# Side-chain swaps in a minibinder for a dinitrogenase iron-molybdenum cofactor protein

The target was a dinitrogenase iron-molybdenum cofactor protein from Peptococcaceae, possibly a single domain of it.

Target sequence: MAVSTGKRDLSGLVDDRFGRCPYFMLCDSDDVEGTAEWKDNPALASTGGAGIAAGEFLDREKVKVLITGSLGPNALRVVQASGVSAFSAPESMTVLESTRAWAKGSLSPITVAGQAHAGER

The starting binder, 91 residues long: HLSEEELLDRLKEMIREFLRAFREEGEELTEEEKKERFQEAFLFFRFLMRKLRERGGLGEELRKAIRRFLRFFLAFYGRHEEFSEFIEALL

A model of the two together, with the target as the first chain:
Amino acid sequence: MAVSTGKRDLSGLVDDRFGRCPYFMLCDSDDVEGTAEWKDNPALASTGGAGIAAGEFLDREKVKVLITGSLGPNALRVVQASGVSAFSAPESMTVLESTRAWAKGSLSPITVAGQAHAGER
Amino acid sequence: HLSEEELLDRLKEMIREFLRAFREEGEELTEEEKKERFQEAFLFFRFLMRKLRERGGLGEELRKAIRRFLRFFLAFYGRHEEFSEFIEALL
């Protein structure tokens, strides 16, 4: 499982920017607090295609579930091609809260691209 | 994981979208925006190629689709050293 976030802490908020978020929290969905790891988002070094680069990173990490605020159209293509199940959480949720909401089935799947920020296509 | 057929369909879709974007938006794009679109197409192509290699190689239909895409790509952007190295690795 991966969650986009701006802070290296379970109390950090979900980040709306999948391709441009500072960090991903990676974990086993069965033990979030016991397995949480923090990864720098390698896509931040990309001059273009940040959503694709972030999606490729999650595919290489063998991620099956993604929680983020939104996905741009390019990011959605990669996520779908990887077979990753993506879910939307509001930026008002913490990372930990978002994983609990997912486990309860409270988060909406992302099946349609949201509006990307300018330059994040 | 997607099948070879599904990956081939995704590759064809990517090529169609790339061509449509340049026909419909090309006159309005700056050189920087064109480079960004190129980088997006290249990164997604590289990703799809990696997924296909994980399946143990490239089928003949997929090789044909790749050659068609590469001919188009070279015609639009000329030679690019990074791209030439990638082509050599495929051939």

The target's site spanned two helical stretches and nearby loops. Ile52, Val78 and Ala81 offered nonpolar surface, bordered by acidic Glu56 and Asp59, basic Arg60, Arg77 and Arg121, and a loop containing Thr47, Gly48 and Gly49. The binder faced it mainly with its second helix.

All structures and binding changes described here were computed from modelled interfaces, not measured. Each step was compared with the baseline, the best design up to that point.

## Step 1: R10F and E36D

In the binder's first helix, Arg10 grazed the target's Arg77, Gln80 and Ala81, while Glu36 in its second helix brushed the target's Gly119. With both swapped, the design scored level with the baseline and was set aside.

Phe10 packed on the target's Arg77 and Ala81, and Asp36 lay loosely against its Thr47 and Gly48. The binder's Phe44 also reached the target's Asn74. The added packing brought no net predicted gain, though one swap could have masked the other.

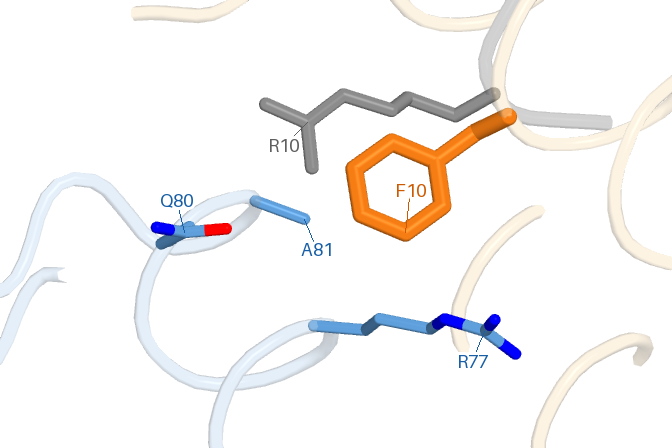
R10F beside the target's Arg77, Gln80 and Ala81, with the old side chain gray, the new one orange and target residues blue. Dashes in these pictures mark polar contacts in a single prediction; the text follows the consensus of the predictions, so the two can differ.

## Step 2: R10Q and R37H

These swaps replaced the binder's lightly engaged Arg10 and its second-helix Arg37, which packed on the target's Arg121 despite their like charges. Predicted stability hardly moved, and the baseline stayed.

Gln10 grazed the target's Arg77 and Gln80, His37 made no steady contact, and the binder's Glu40 lost its hydrogen bond to the target's Asn74. Relief of repulsion may have offset the lost contacts.

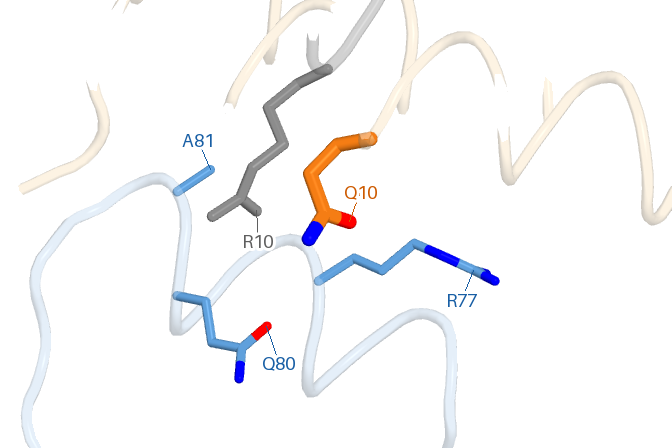
R10Q near the target's Arg77, Gln80 and Ala81.

## Step 3: R37E and K51R

The binder's Arg37 lay against the target's Arg121, and Lys51, farther along the same helix, formed a salt bridge with the target's Asp59. The pair of swaps was predicted to destabilize the complex severely and was dropped.

The variant could not be placed reliably on the target. Charge alone did not explain this, since glutamate should complement Arg121 and arginine can still pair with Asp59.

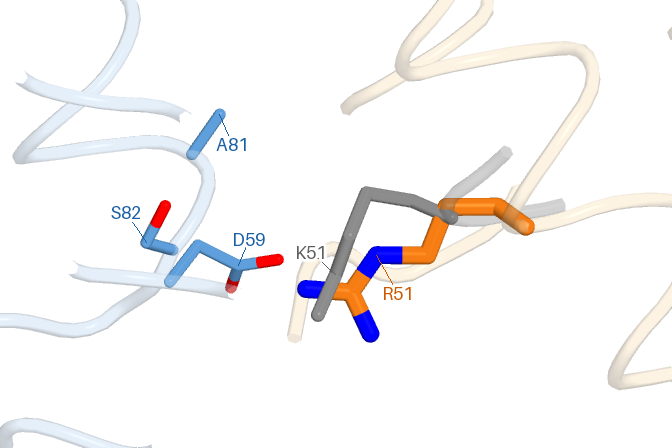
R37E's companion swap K51R, laid onto the baseline pose near the target's Asp59, Ala81 and Ser82.

## Step 4: H1Y and F47L

His1, at the binder's N-terminus, had no steady partner, whereas its second-helix Phe47 packed on the target's Glu56, Asp59, Val78, Ala81 and Ser82. The variant scored far below the baseline.

Its position on the target was uncertain. Leucine may have been too small to cover the surface under the phenyl ring, although a contribution from Tyr1 could not be excluded.

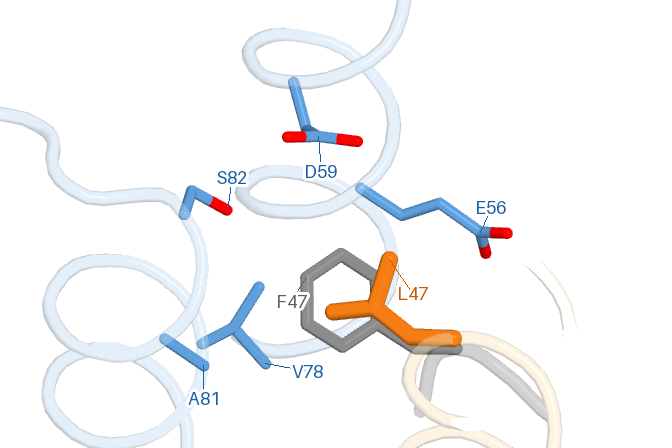
F47L laid onto the baseline pose among the target's Glu56, Asp59, Val78, Ala81 and Ser82.

## Step 5: L2F

Leu2, in the binder's N-terminal loop, rested on the target's Ala81. Phenylalanine left the predicted stability essentially unchanged, so the baseline was retained.

The larger ring reached the target's Gln80 as well as Ala81, but the hydrogen bond from the binder's Glu40 to the target's Asn74 disappeared. Gain and loss may have balanced.

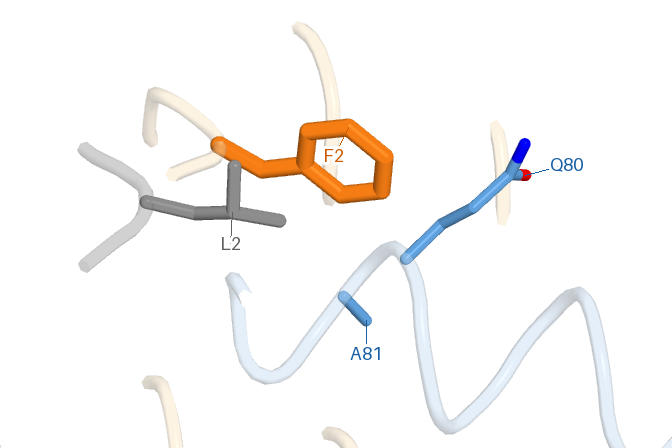
L2F beside the target's Gln80 and Ala81.

## Step 6: L2S, E17D, R37Q and R46M

The binder's Leu2 and Arg37 packed on the target's Ala81 and Arg121, respectively. Its first-helix Glu17 formed a salt bridge with the target's Arg77, and its second-helix Arg46 formed another with Glu56. Together the swaps were predicted to destabilize the complex greatly.

No dependable arrangement emerged. Aspartate has a shorter reach than glutamate and methionine has no charge, so both bridges may have suffered, while serine offered less nonpolar surface.

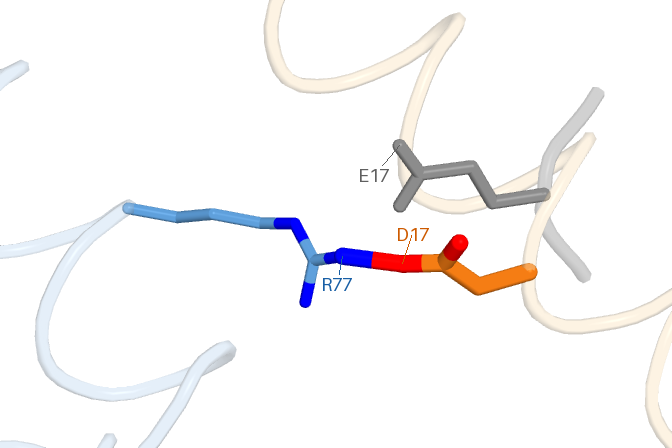
E17D opposite the target's Arg77.

## Step 7: R10M, R37Q, E40G and F47Y

Alongside the binder's peripheral Arg10 and Arg37, this step changed the broadly packed Phe47 and the second-helix Glu40. That glutamate touched the target's Ile52, hydrogen-bonded to Asn74 and formed a salt bridge with Arg121. The result fell far below the baseline.

The binding mode was unresolved. Glycine removes the side chain and tends to weaken helices, and tyrosine adds a hydroxyl that may have fitted poorly. Either could have contributed.

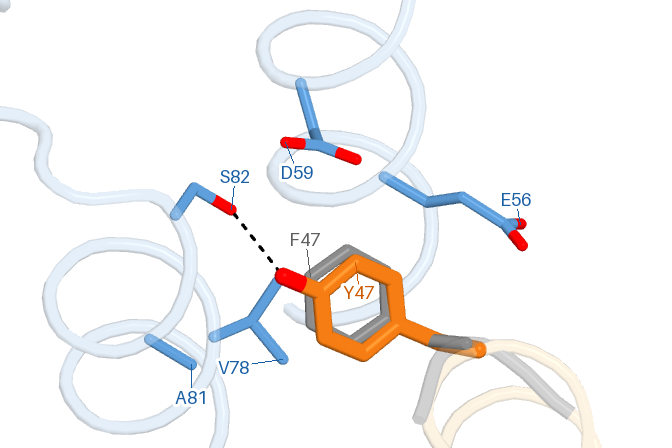
F47Y among the target's Glu56, Asp59, Val78, Ala81 and Ser82.

## Step 8: L2I and R46E

The binder's Leu2 touched the target's Ala81, and its Arg46 paired with the target's Glu56. This combination scored below the baseline and was not kept.

With no reliable pose to inspect, the likeliest explanation was electrostatic: Glu46 would put a negative charge opposite an acidic patch. The isoleucine swap was milder chemically, but was not tested alone.

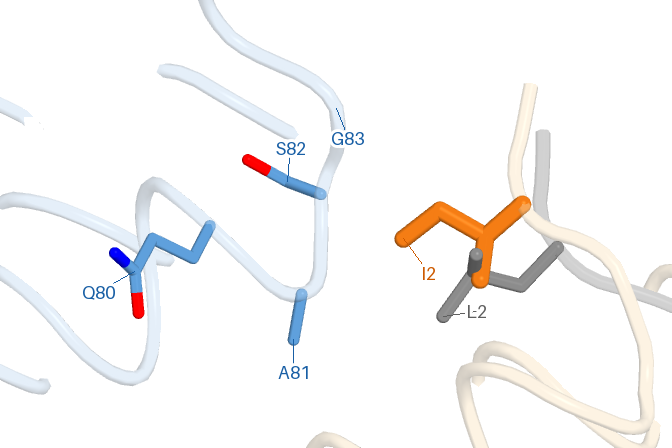
L2I near the target's Gln80, Ala81, Ser82 and Gly83.

## Step 9: E17R, R37E, E40G and F44L

The binder's Glu17 paired with the target's Arg77, its Arg37 and Glu40 met the target's Arg121, and its second-helix Phe44 packed on the target's Arg77 and Val78. A large predicted destabilization followed the four swaps.

The contacts could not be established. Arg17 would face a like charge and Gly40 could form no salt bridge, so the result said little about leucine at position 44.

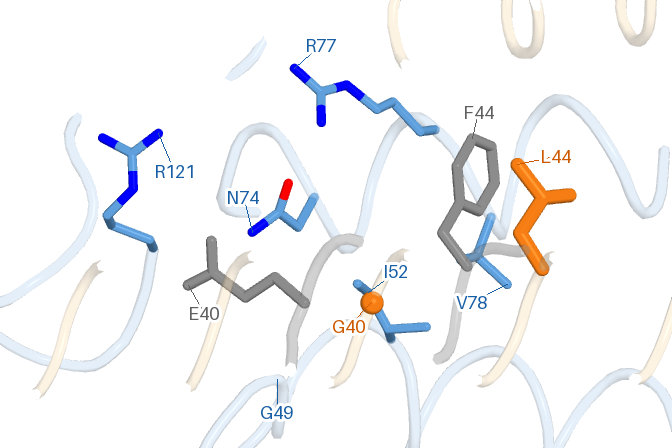
E40G and F44L laid onto the baseline pose near the target's Ile52, Asn74, Arg77, Val78 and Arg121.

## Step 10: E17K, E40R, R46I and F47W

The binder's Glu17, Glu40 and Arg46 formed salt bridges with the target's Arg77, Arg121 and Glu56, respectively, and its Phe47 sat over the target's Val78 and Ala81. The variant scored far below the baseline.

It found no convincing placement. Two charge reversals and one neutralization probably undid those bridges, and tryptophan may have been too bulky.

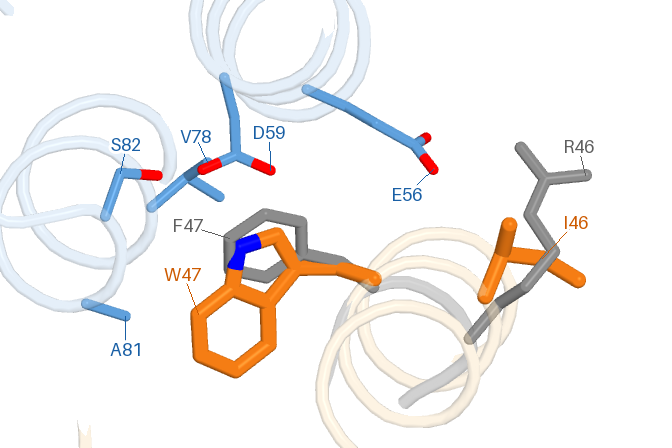
F47W and R46I laid onto the baseline pose by the target's Glu56, Asp59, Val78 and Ala81.

## Step 11: L2A, E17K, E36D and E40P

The binder's Leu2 and Glu36 lay by the target's Ala81 and Gly119, while its Glu17 and Glu40 paired with the target's arginines. These swaps were predicted to destabilize the complex heavily, leaving the starting design as the baseline.

The pose was again uncertain. Both acidic partners were gone, and proline, which lacks a backbone amide hydrogen, may have distorted the main binding helix.

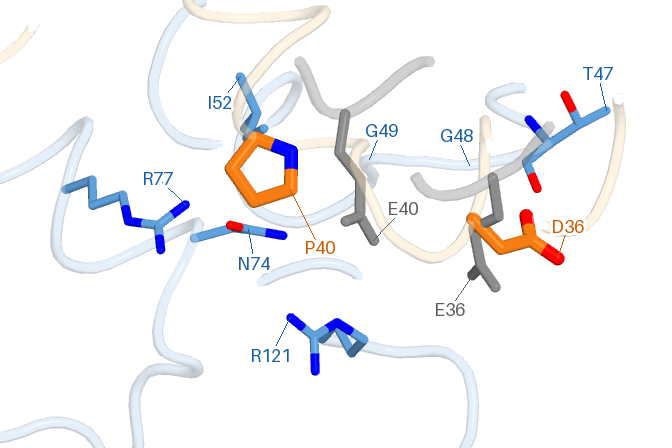
E40P and E36D laid onto the baseline pose near the target's Thr47, Gly48, Ile52, Asn74 and Arg121.

## Step 12: H1S and R10Q

The binder's His1 had no steady contact, and its Arg10 skimmed the target's Arg77, Gln80 and Ala81. The pair was predicted to stabilize the complex and became the baseline.

Ser1 lightly touched the target's Ala81, Ser82 and Gly83, and Gln10 grazed only Arg77. Such faint contacts explained little. A smaller terminal residue may have fitted better, or removing a positive charge near Arg77 may have helped, although R10Q had brought no net gain when paired with R37H.

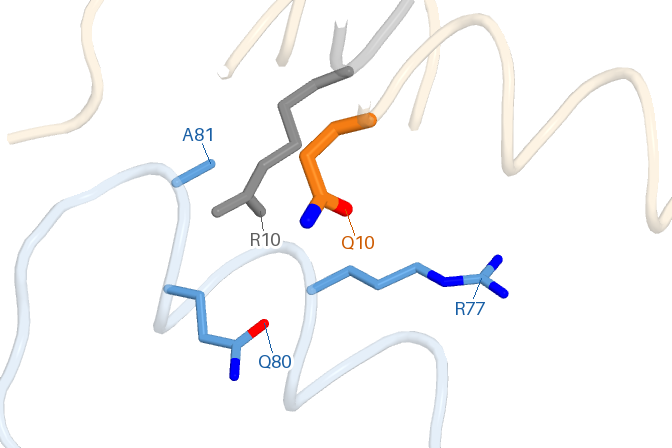
R10Q beside the target's Arg77, Gln80 and Ala81.

## Step 13: F44M

In this baseline, the binder's Phe44 packed on the target's Ile52, Arg77 and Val78. Methionine scored above it and was carried forward.

Met44 kept those partners and added the target's Asn74, while the binder's Gln10 settled against the target's Arg77. As the only swap, F44M accounted for the predicted gain, probably because a flexible nonpolar chain followed this surface better than a rigid ring.

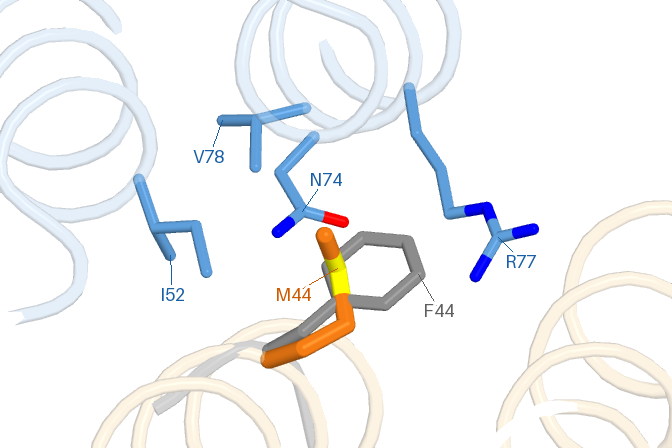
F44M among the target's Ile52, Asn74, Arg77 and Val78.

## Step 14: L2F and Q39N

The binder's Leu2 now packed on the target's Gln80 and Ala81, and its second-helix Gln39 rested on the target's Gly48. Predicted to stabilize the complex, both swaps entered the baseline.

Phe2 kept the packing and gained a backbone-to-backbone hydrogen bond with the target's Ala81. Asn39 hydrogen-bonded to the backbone of the target's Gly48, a natural partner for an amide because glycine leaves its main chain exposed. The binder's Glu36 also packed on the target's Thr47 and Gly48, and its Arg50 on Arg60. L2F alone had been neutral in step 5, hinting at a role for Asn39, but the background had since changed.

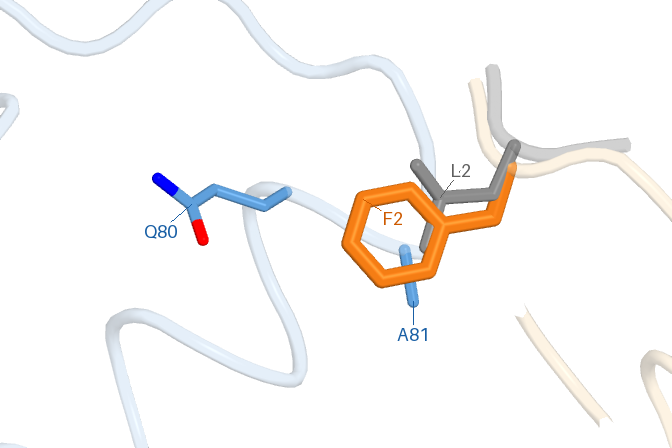
L2F against the target's Gln80 and Ala81.

## Step 15: Q10M, A21F, E25H and L48I

The binder's Gln10 only brushed the target's Arg77. Its Ala21 and Glu25 in the first helix and Leu48 in the second had no steady target contact. The variant scored above the baseline and replaced it.

Met10 packed on the target's Arg77 and Ala81, while the binder's Met44 lost its contact with Arg77. The other new residues stayed off the target. Methionine plausibly suited the alanine and the arginine's aliphatic stem, but phenylalanine had made similar contacts in step 1 without a net gain, so changes within the binder may also have mattered.

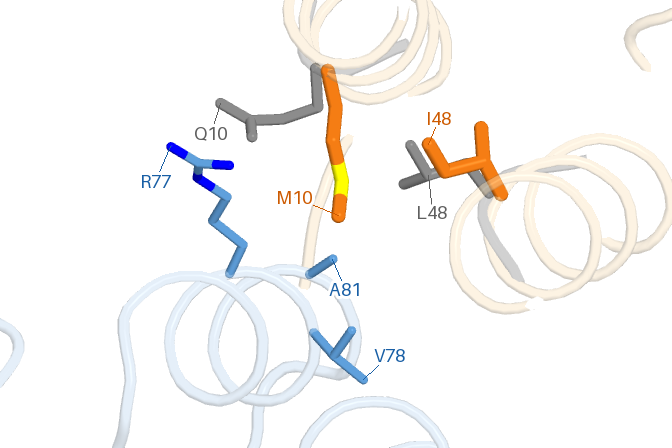
Q10M and L48I with the target's Arg77, Val78 and Ala81.

## Step 16: S3G, K35R, R37K and M49E

The binder's loop residue Ser3 and second-helix Met49 had no steady partners. Its Lys35 grazed the target's Thr47, and its Arg37 packed on the target's Arg121. The variant scored about even with the baseline and was not adopted.

None of the new residues held a steady target contact, suggesting that these positions contributed little on balance.

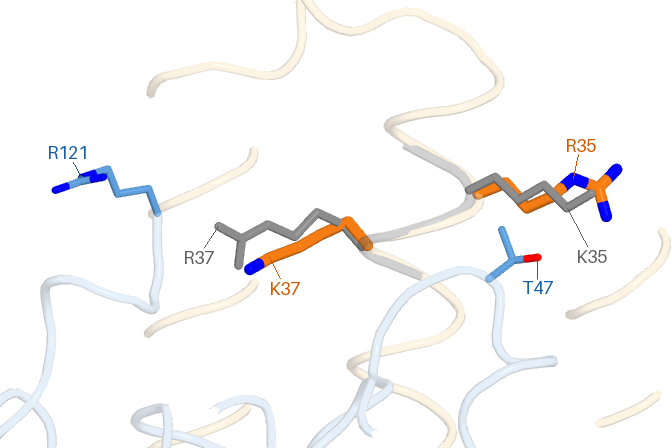
R37K and K35R near the target's Thr47 and Arg121.

## The resulting design

The best design came from step 15 and carried H1S, L2F, R10M, A21F, E25H, Q39N, F44M and L48I. It scored far above the start, and its interface was modelled with confidence.

Final sequence: SFSEEELLDMLKEMIREFLRFFREHGEELTEEEKKERFNEAFLMFRFIMRKLRERGGLGEELRKAIRRFLRFFLAFYGRHEEFSEFIEALL

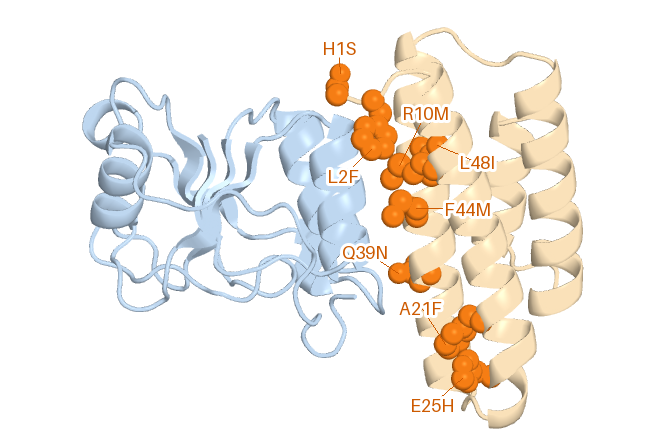
The whole final complex, with the target pale blue, the binder pale orange and side chains that differ from the start as orange spheres.

## What the target wants from a binder

The predictions favored a nonpolar centre on the binder's second helix: Leu43 against the target's Gly49 and Ile52, flexible Met44 against Ile52, Asn74 and Val78, and Phe47 over Val78 and Ala81. At the edges, the best design used Phe2 and Met10 around the target's Ala81, and the short amide of Asn39 against the backbone of its Thr47 and Gly48.

Around that centre, they favored complementary charges. The binder's acidic Glu17 and Glu40 met the target's Arg77 and Arg121, and its basic Arg46, Arg50 and Lys51 met the patch formed by Glu56 and Asp59.

They argued against removing or reversing those charges, replacing Phe47, or putting glycine or proline at binder position 40. Each of these cautions rested on variants with several swaps and uncertain poses, so the cost of any one swap remained unknown.